The target was a methyl-accepting transducer domain-containing protein from Clostridia.

Target sequence: MENLGISRAGGVMLGLKEEIDRMTTSIKNIKKEMDDELQQALMKSSSLVEINKNMEEIQLAGQLILTSIKDNNMKAVEKLLRKLRRKIYDTQILLAKGIQKSMLKATQDLAEAENGIMLINSLDDMANKFNFFEEKIRSINIFTY

Starting minibinder: MPRLTKEEAKEQLREAAEELKEEMKKNGYSDDDIKKVDETENIIVSSDGMLDMVIDVYESSSPSLSPKGGVGLILFILFAYVLFRIAS

Backbone model:
């Protein structure tokens, strides 16, 4: 099944490349979709700085994955996917904490809570898709190496 | 390739940044685009997370797969991310 294995790996890499491209746009949109009230709440809690840092790390991880695919460096792709998913998870936690702190201050608009929750869900969708690709690539790496 | 220390990776990134700026100048890139090389290097070396990812890619790479081994790989990584930031 050597040809099927090679064709399946190529399909997985193409799918991953497409998901990285979608992620790049989604991360950019998260910055734009984070309204001013949410940003102010996150800034007061020092979470905004860390969220922005994490989003930059997510973008670099994406570019390194694309580079590693071009170089056929599948061990690097697997490691980077784990780090990428971890950073997405960390960002979800920071958003959730910022929303919680804003609500405790009784300044949270209902629309602001809905905005933050939608951002967390978008990140969850990304993480789930990258989990699928990580599992496929881990399987390929185990049987290849 | 052997795993770089953080100081070794920073030095290789610094060397790559200088070489990249020279190549971009020869190829007609604007001063603004060339300036982004230094900004990009600083962003990477100032973040342990980003630096660690570059180190991980270097460690996972085979010398026979890279045209110039580890030095060329760091240059290519930096260039790819600079191009990404220019386009953003």
């Amino acid at each position: 099944m050597e040809n099927l294995g090679i064709s399946r790996a190529g399909g997985v890499m193409l799918g991953l490349k497409e998901e990285i491209d979608r992620m790049t746009t989604s991360i950019k949109n998260i910055k734009k979709e984070m309204d001013d009230e949410l940003q102010q709440a996150l800034m007061k809690s020092s979470s905004l700085v860390e969220i922005n840092k994490n989003m930059e790390e997510i973008q670099l991880a994406g570019q390194l994955i694309l580079t590693s695919i071009k170089d056929n460096n599948m061990k690097a792709v697997e490691k980077l996917l784990r780090k990428l998913r971890r950073k997405i998870y960390d960002t979800q936690i920071l958003l959730a904490k910022g929303i919680q702190k804003s609500m405790l201050k009784a300044t949270q608009d209902l629309a602001e809570a809905e905005n933050g929750i939608m951002l967390i869900n978008s990140l969850d969708d990304m993480a789930n898709k990258f989990n699928f690709f990580e599992e496929k690539i881990r399987s390929i790496n185990i049987f290849t190496y | 390739m052997p795993r770089l220390t953080k100081e070794e990776a920073k030095e290789q990134l610094r060397e790559a940044a200088e070489e990249l700026k020279e190549e971009m100048k020869k190829n007609g890139y604007s001063d603004d685009d060339i300036k982004k090389v230094d900004e990009t290097e600083n962003i990477i070396v100032s973040s342990d997370g980003m630096l660690d990812m570059v180190i991980d890619v270097y460690e996972s790479s085979s010398p026979s797969l890279s045209p110039k081994g580890g030095v060329g790989l760091i240059l290519f990584i930096l260039f790819a991310y600079v191009l990404f930031r220019i386009a953003s």

All structures and binding outcomes here are predictions from modeled complexes, with nothing measured.

The first candidate replaced M to I at position 50, Y to H at 81 and F to Y at 84, and what that did was sharply reduce predicted binding against the starting design, the initial reference. The binder's M50 and Y81 had rested against target L60, and its F84 against target T24, Q59 and Q63. No reliable pose remained, perhaps because that surface needed the original, less polar packing.

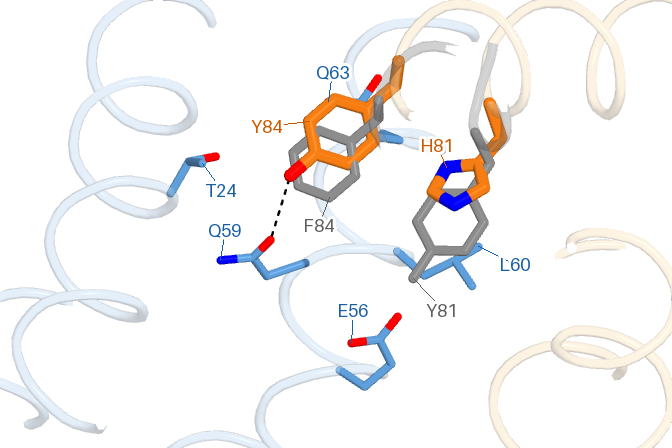
Y to H at position 81 and F to Y at 84 near target T24, Q59, L60 and Q63, with old side chains gray, new ones orange and target residues blue. Throughout, dashed lines are the polar contacts of just the one model drawn; some don't hold up in repeat predictions, and the text doesn't count them.

With S to E at position 60, F to Y at 76 and I to R at 77, the binder seemed in the model to bind less strongly than the reference. Its E60 and R77 formed salt bridges with target K79 and D71, but R77 left target L64 and approached the like-charged K70, while Y76 lost target T67. The pose shifted, and the new ion pairs apparently could not repay the lost hydrophobic contacts.

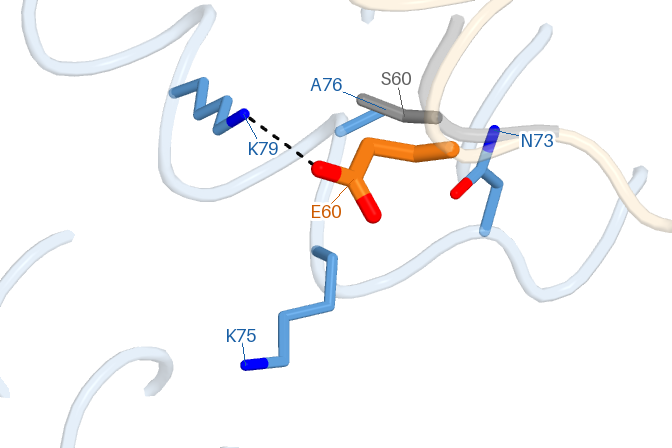
S to E at position 60, with target N73, K75, A76 and K79.

For M to F at position 53, the predicted outcome was a large loss of affinity. Binder M53 had nestled among target E57, L60, A61 and L80, and the variant could not be placed reliably. A rigid ring probably could not fit where flexible methionine did.

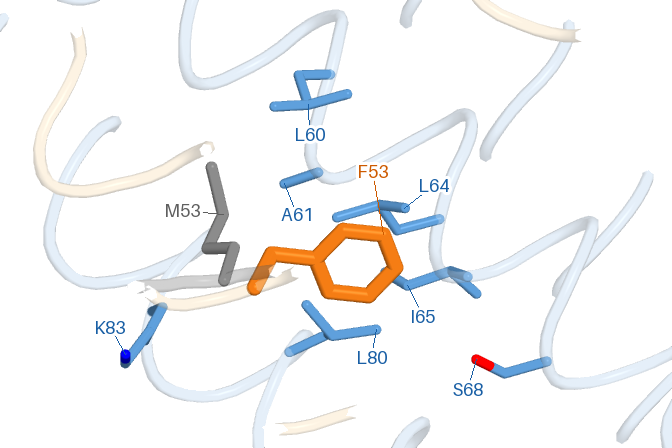
M to F at position 53, laid onto the earlier pose, with target L60, A61, L64 and L80.

Q to A at position 12, L to Q at 65 and L to V at 78, placed together in the reference, were predicted to be strongly unfavorable. Of these binder residues only L65 had reached the target, grazing D71, so contacts did little to explain why the pose became uncertain.

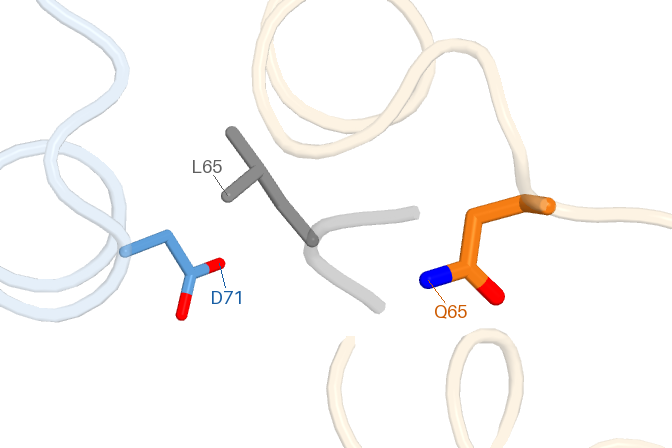
L to Q at position 65, laid onto the earlier pose, with target D71.

In models of the complex, V to Q at position 54 bound far less favorably than the reference. Binder V54 had only brushed target L64, yet no convincing pose survived. A polar amide may have disturbed the packing of the binder's third helix.

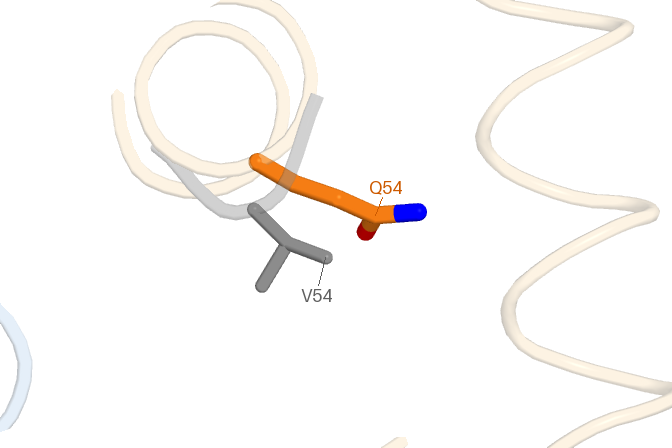
V to Q at position 54, with no target residue close enough to draw.

Next came I to F at position 43, V to I at 57 and F to M at 76, predicted to be much looser than the reference. Binder I43 had skimmed target E56, V57 had sat against target L64 and L80, and F76 against target T67. The pose became unreliable although all stayed hydrophobic, suggesting that shape mattered too.

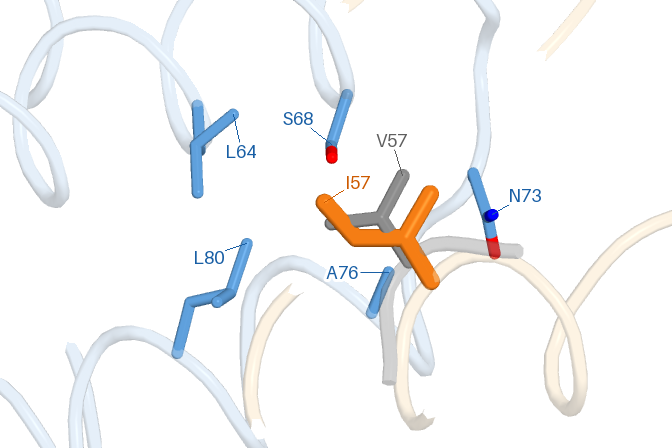
V to I at position 57, with target L64, A76 and L80.

What V to L at position 54, D to E at 56 and E to Q at 59 did was cut predicted binding heavily, leaving no dependable pose. Binder D56 and E59 had formed salt bridges with target K83 and K79. Lengthening one acid and neutralizing the other may have spoiled those pairings, though the larger L54 could also have contributed.

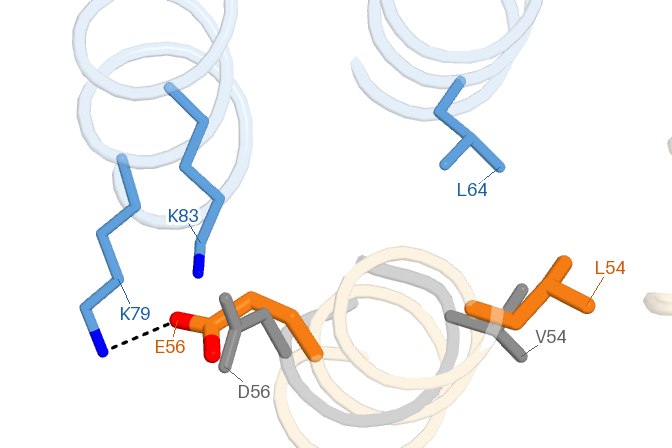
D to E at position 56 and V to L at 54, with target L64, K79 and K83.

The candidate with S to R at position 61, F to S at 76 and F to N at 84 was modeled as binding far less strongly than the reference. Binder S61 had hydrogen-bonded to target N73, and both rings had lain against the target. Without a trustworthy pose, lost aromatic packing was only a plausible explanation.

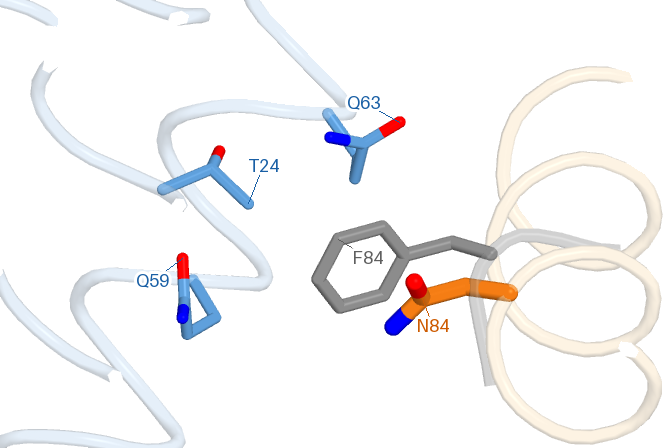
F to N at position 84, laid onto the earlier pose, with target T24, Q59 and Q63.

For G to K at position 49, the prediction was a large loss of affinity. Binder G49 had just reached target E57, and the variant found no settled pose. Target K83 and K87 lay nearby and may have repelled the added positive charge.

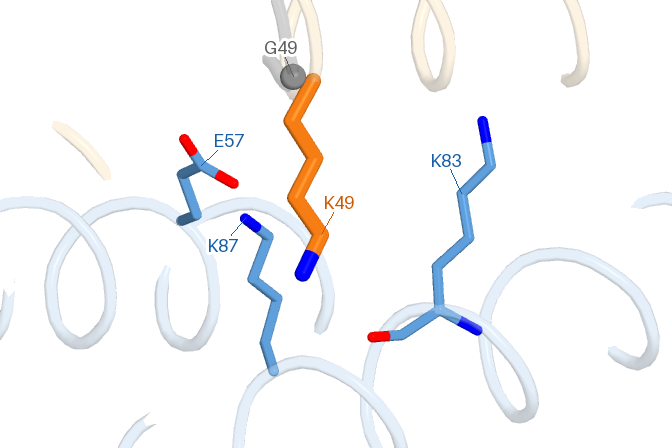
G to K at position 49, laid onto the earlier pose, with target E57, K83 and K87.

F to N at position 84, placed alone in the reference, was computed to be strongly unfavorable. The smaller amide kept target Q63 but lost T24 and Q59. Binder Y81 and R85 gained polar contacts with target E56, which apparently could not substitute for the ring's broad surface.

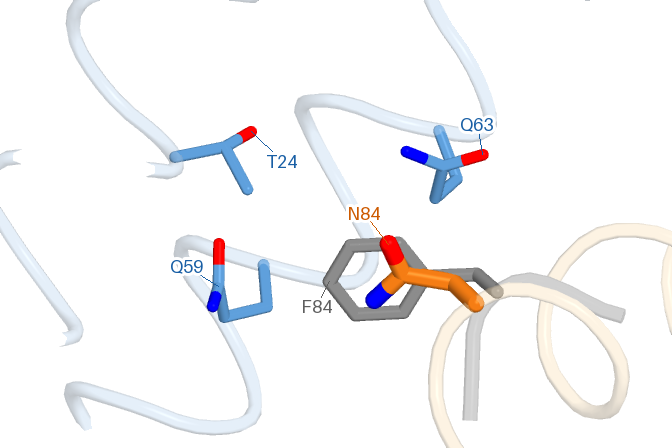
F to N at position 84, with target T24, Q59 and Q63.

In the modeled complex, S to N at position 47, G to D at 49 and F to L at 76 bound far less favorably than the reference. Binder S47 had hydrogen-bonded to target E57, G49 had lain beside that residue, and F76 had covered target T67. With no credible pose, the cause could not be assigned.

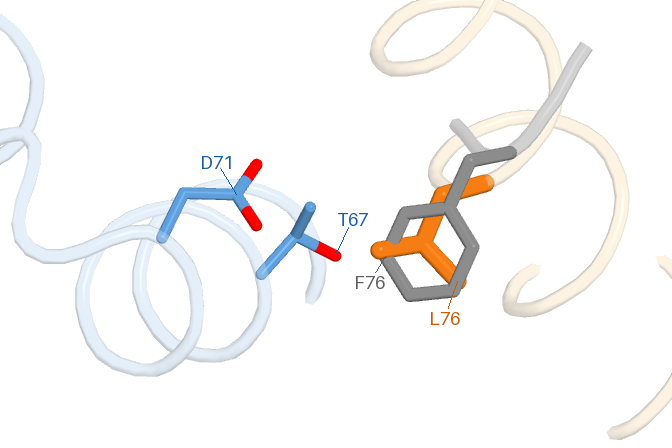
F to L at position 76, laid onto the earlier pose, with target T67 and D71.

E to K at position 59 came out as probably much looser than the reference in the predictions. It put a positive charge where binder E59 had paired with target K79, and repulsion was a likely reason that no firm pose emerged.

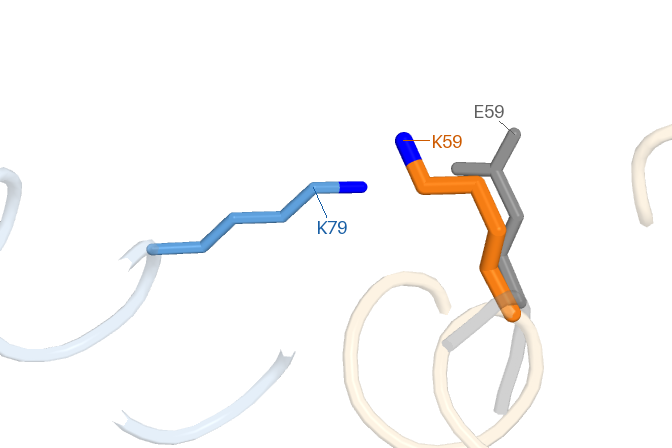
E to K at position 59, laid onto the earlier pose, with target K79.

What I to L at position 43 did was boost predicted binding, and this candidate became the reference. Both side chains only grazed target E56, so contacts did not explain the gain. Leucine's greater helix propensity may have steadied the binder's second helix.

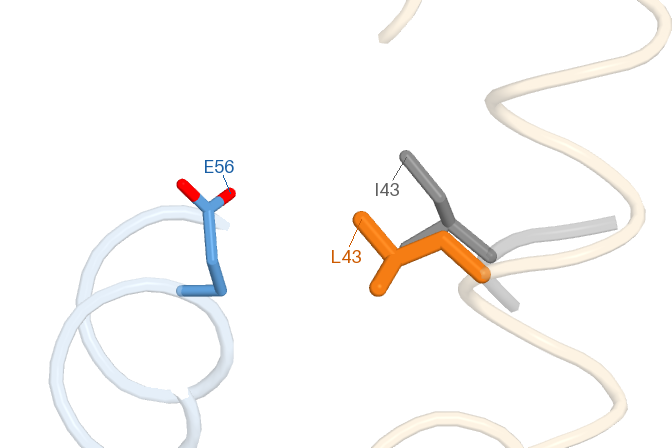
I to L at position 43, with target E56.

With M to Q at position 53, V to L at 57 and Y to E at 81, the binder seemed in the model to bind far less strongly than the new reference. Its M53, V57 and Y81 had together covered target L60, L64 and L80, with Y81 also hydrogen-bonding to target E56. The pose became doubtful, plausibly because an amide and an acid suited those leucines poorly.

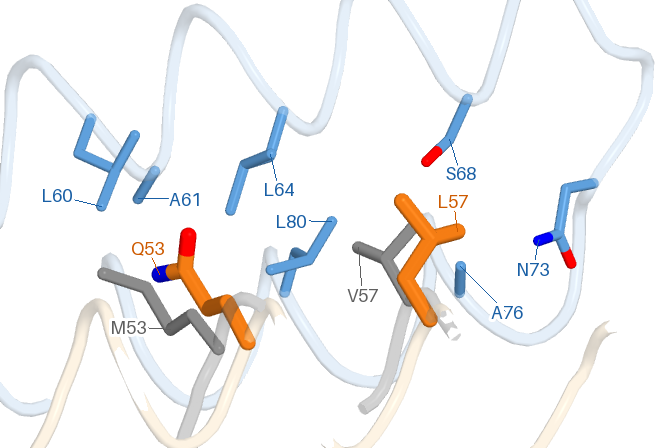
M to Q at position 53 and V to L at 57, laid onto the earlier pose, with target L60, L64 and L80.

For E to D at position 59, the predicted outcome was a loss of affinity. The salt bridge to target K79 disappeared, as did binder S61's hydrogen bond to target N73. Aspartate kept the charge but was presumably too short.

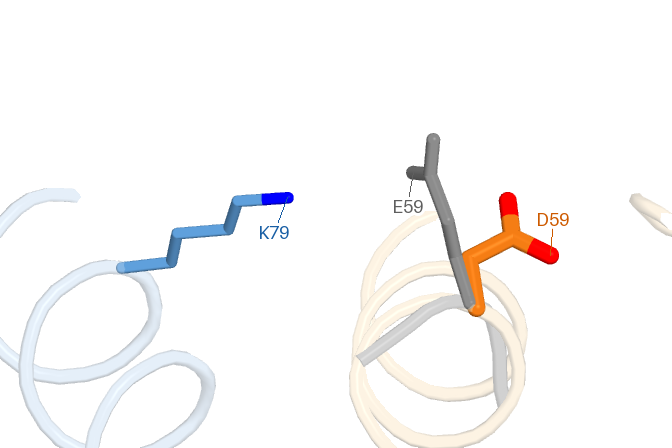
E to D at position 59, with target K79.

S to N at position 47, G to D at 49 and F to E at 76, placed in the reference, were predicted to be strongly favorable and were carried forward. Binder N47 hydrogen-bonded to target E57, which S47 had by then only brushed. D49 formed a salt bridge with target K87, and E76 still lay against target T67, although these acids sat near target E57 and D71, respectively. Target N73 traded its hydrogen bond with binder S61 for one with the V57 backbone, and binder L65 settled against target N72. The earlier candidate with N47 and D49 had differed at both 43 and 76, so no single replacement could take the credit.

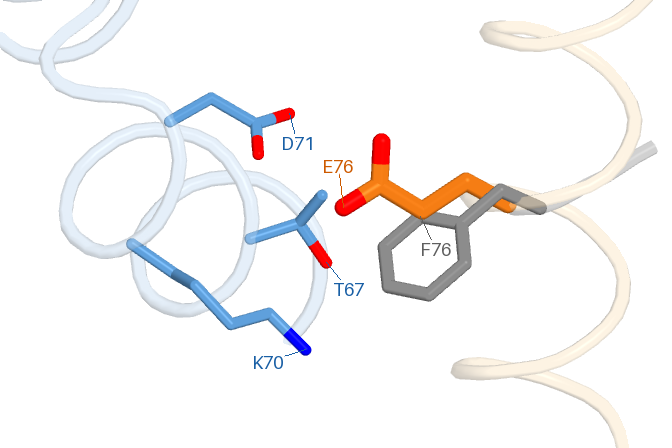
F to E at position 76, with target T67, K70 and D71.

In models of the complex, V to I at position 54, S to N at 61 and L to K at 73 bound less favorably than that reference. Binder K73 gained a salt bridge with target D71, while I54 and N61 stayed marginal. Binder S60 lost target K75 and L65 lost target N72, which may have outweighed the new pairing.

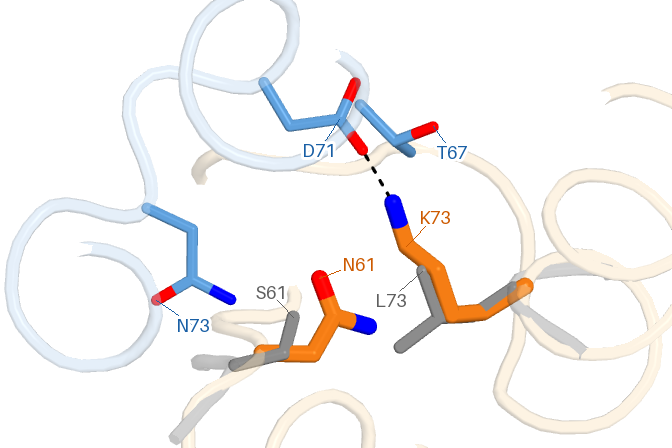
L to K at position 73 and S to N at 61, with target T67, D71 and N73.

The best design carried L43, N47, D49 and E76, with a confidently modeled interface and far better predicted binding than the start.

Final sequence: MPRLTKEEAKEQLREAAEELKEEMKKNGYSDDDIKKVDETENLIVSNDDMLDMVIDVYESSSPSLSPKGGVGLILEILFAYVLFRIAS

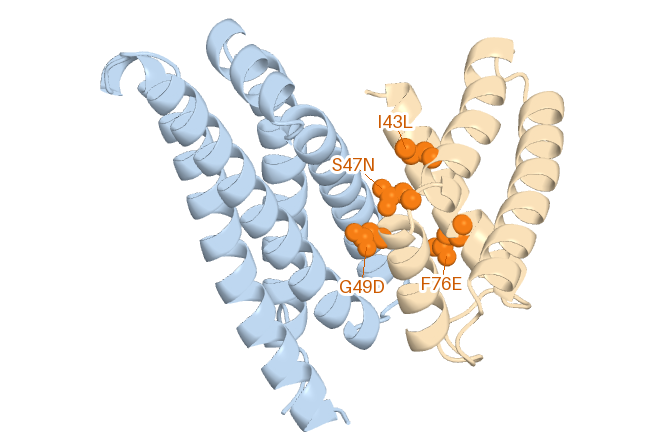
The final complex, with the target pale blue, the binder pale orange and side chains differing from the start as orange spheres.

The predictions favored a well-fitted hydrophobic core, with binder M50, M53, V57, I77 and Y81 covering target L60, L64 and L80, flexible methionine at 53, and an aromatic ring at 84 against target T24, Q59 and Q63. Around it they favored acids facing the target's lysines: binder D49 toward K87, D56 toward K83, and a full-length glutamate at 59 toward K79. The best design also had binder N47 bonding to target E57, leucine at 43 and glutamate at 76. They disfavored lysine at 49 or 59, a ring at 53, a polar amide at 54 or 84, and new salt bridges gained at the expense of existing packing.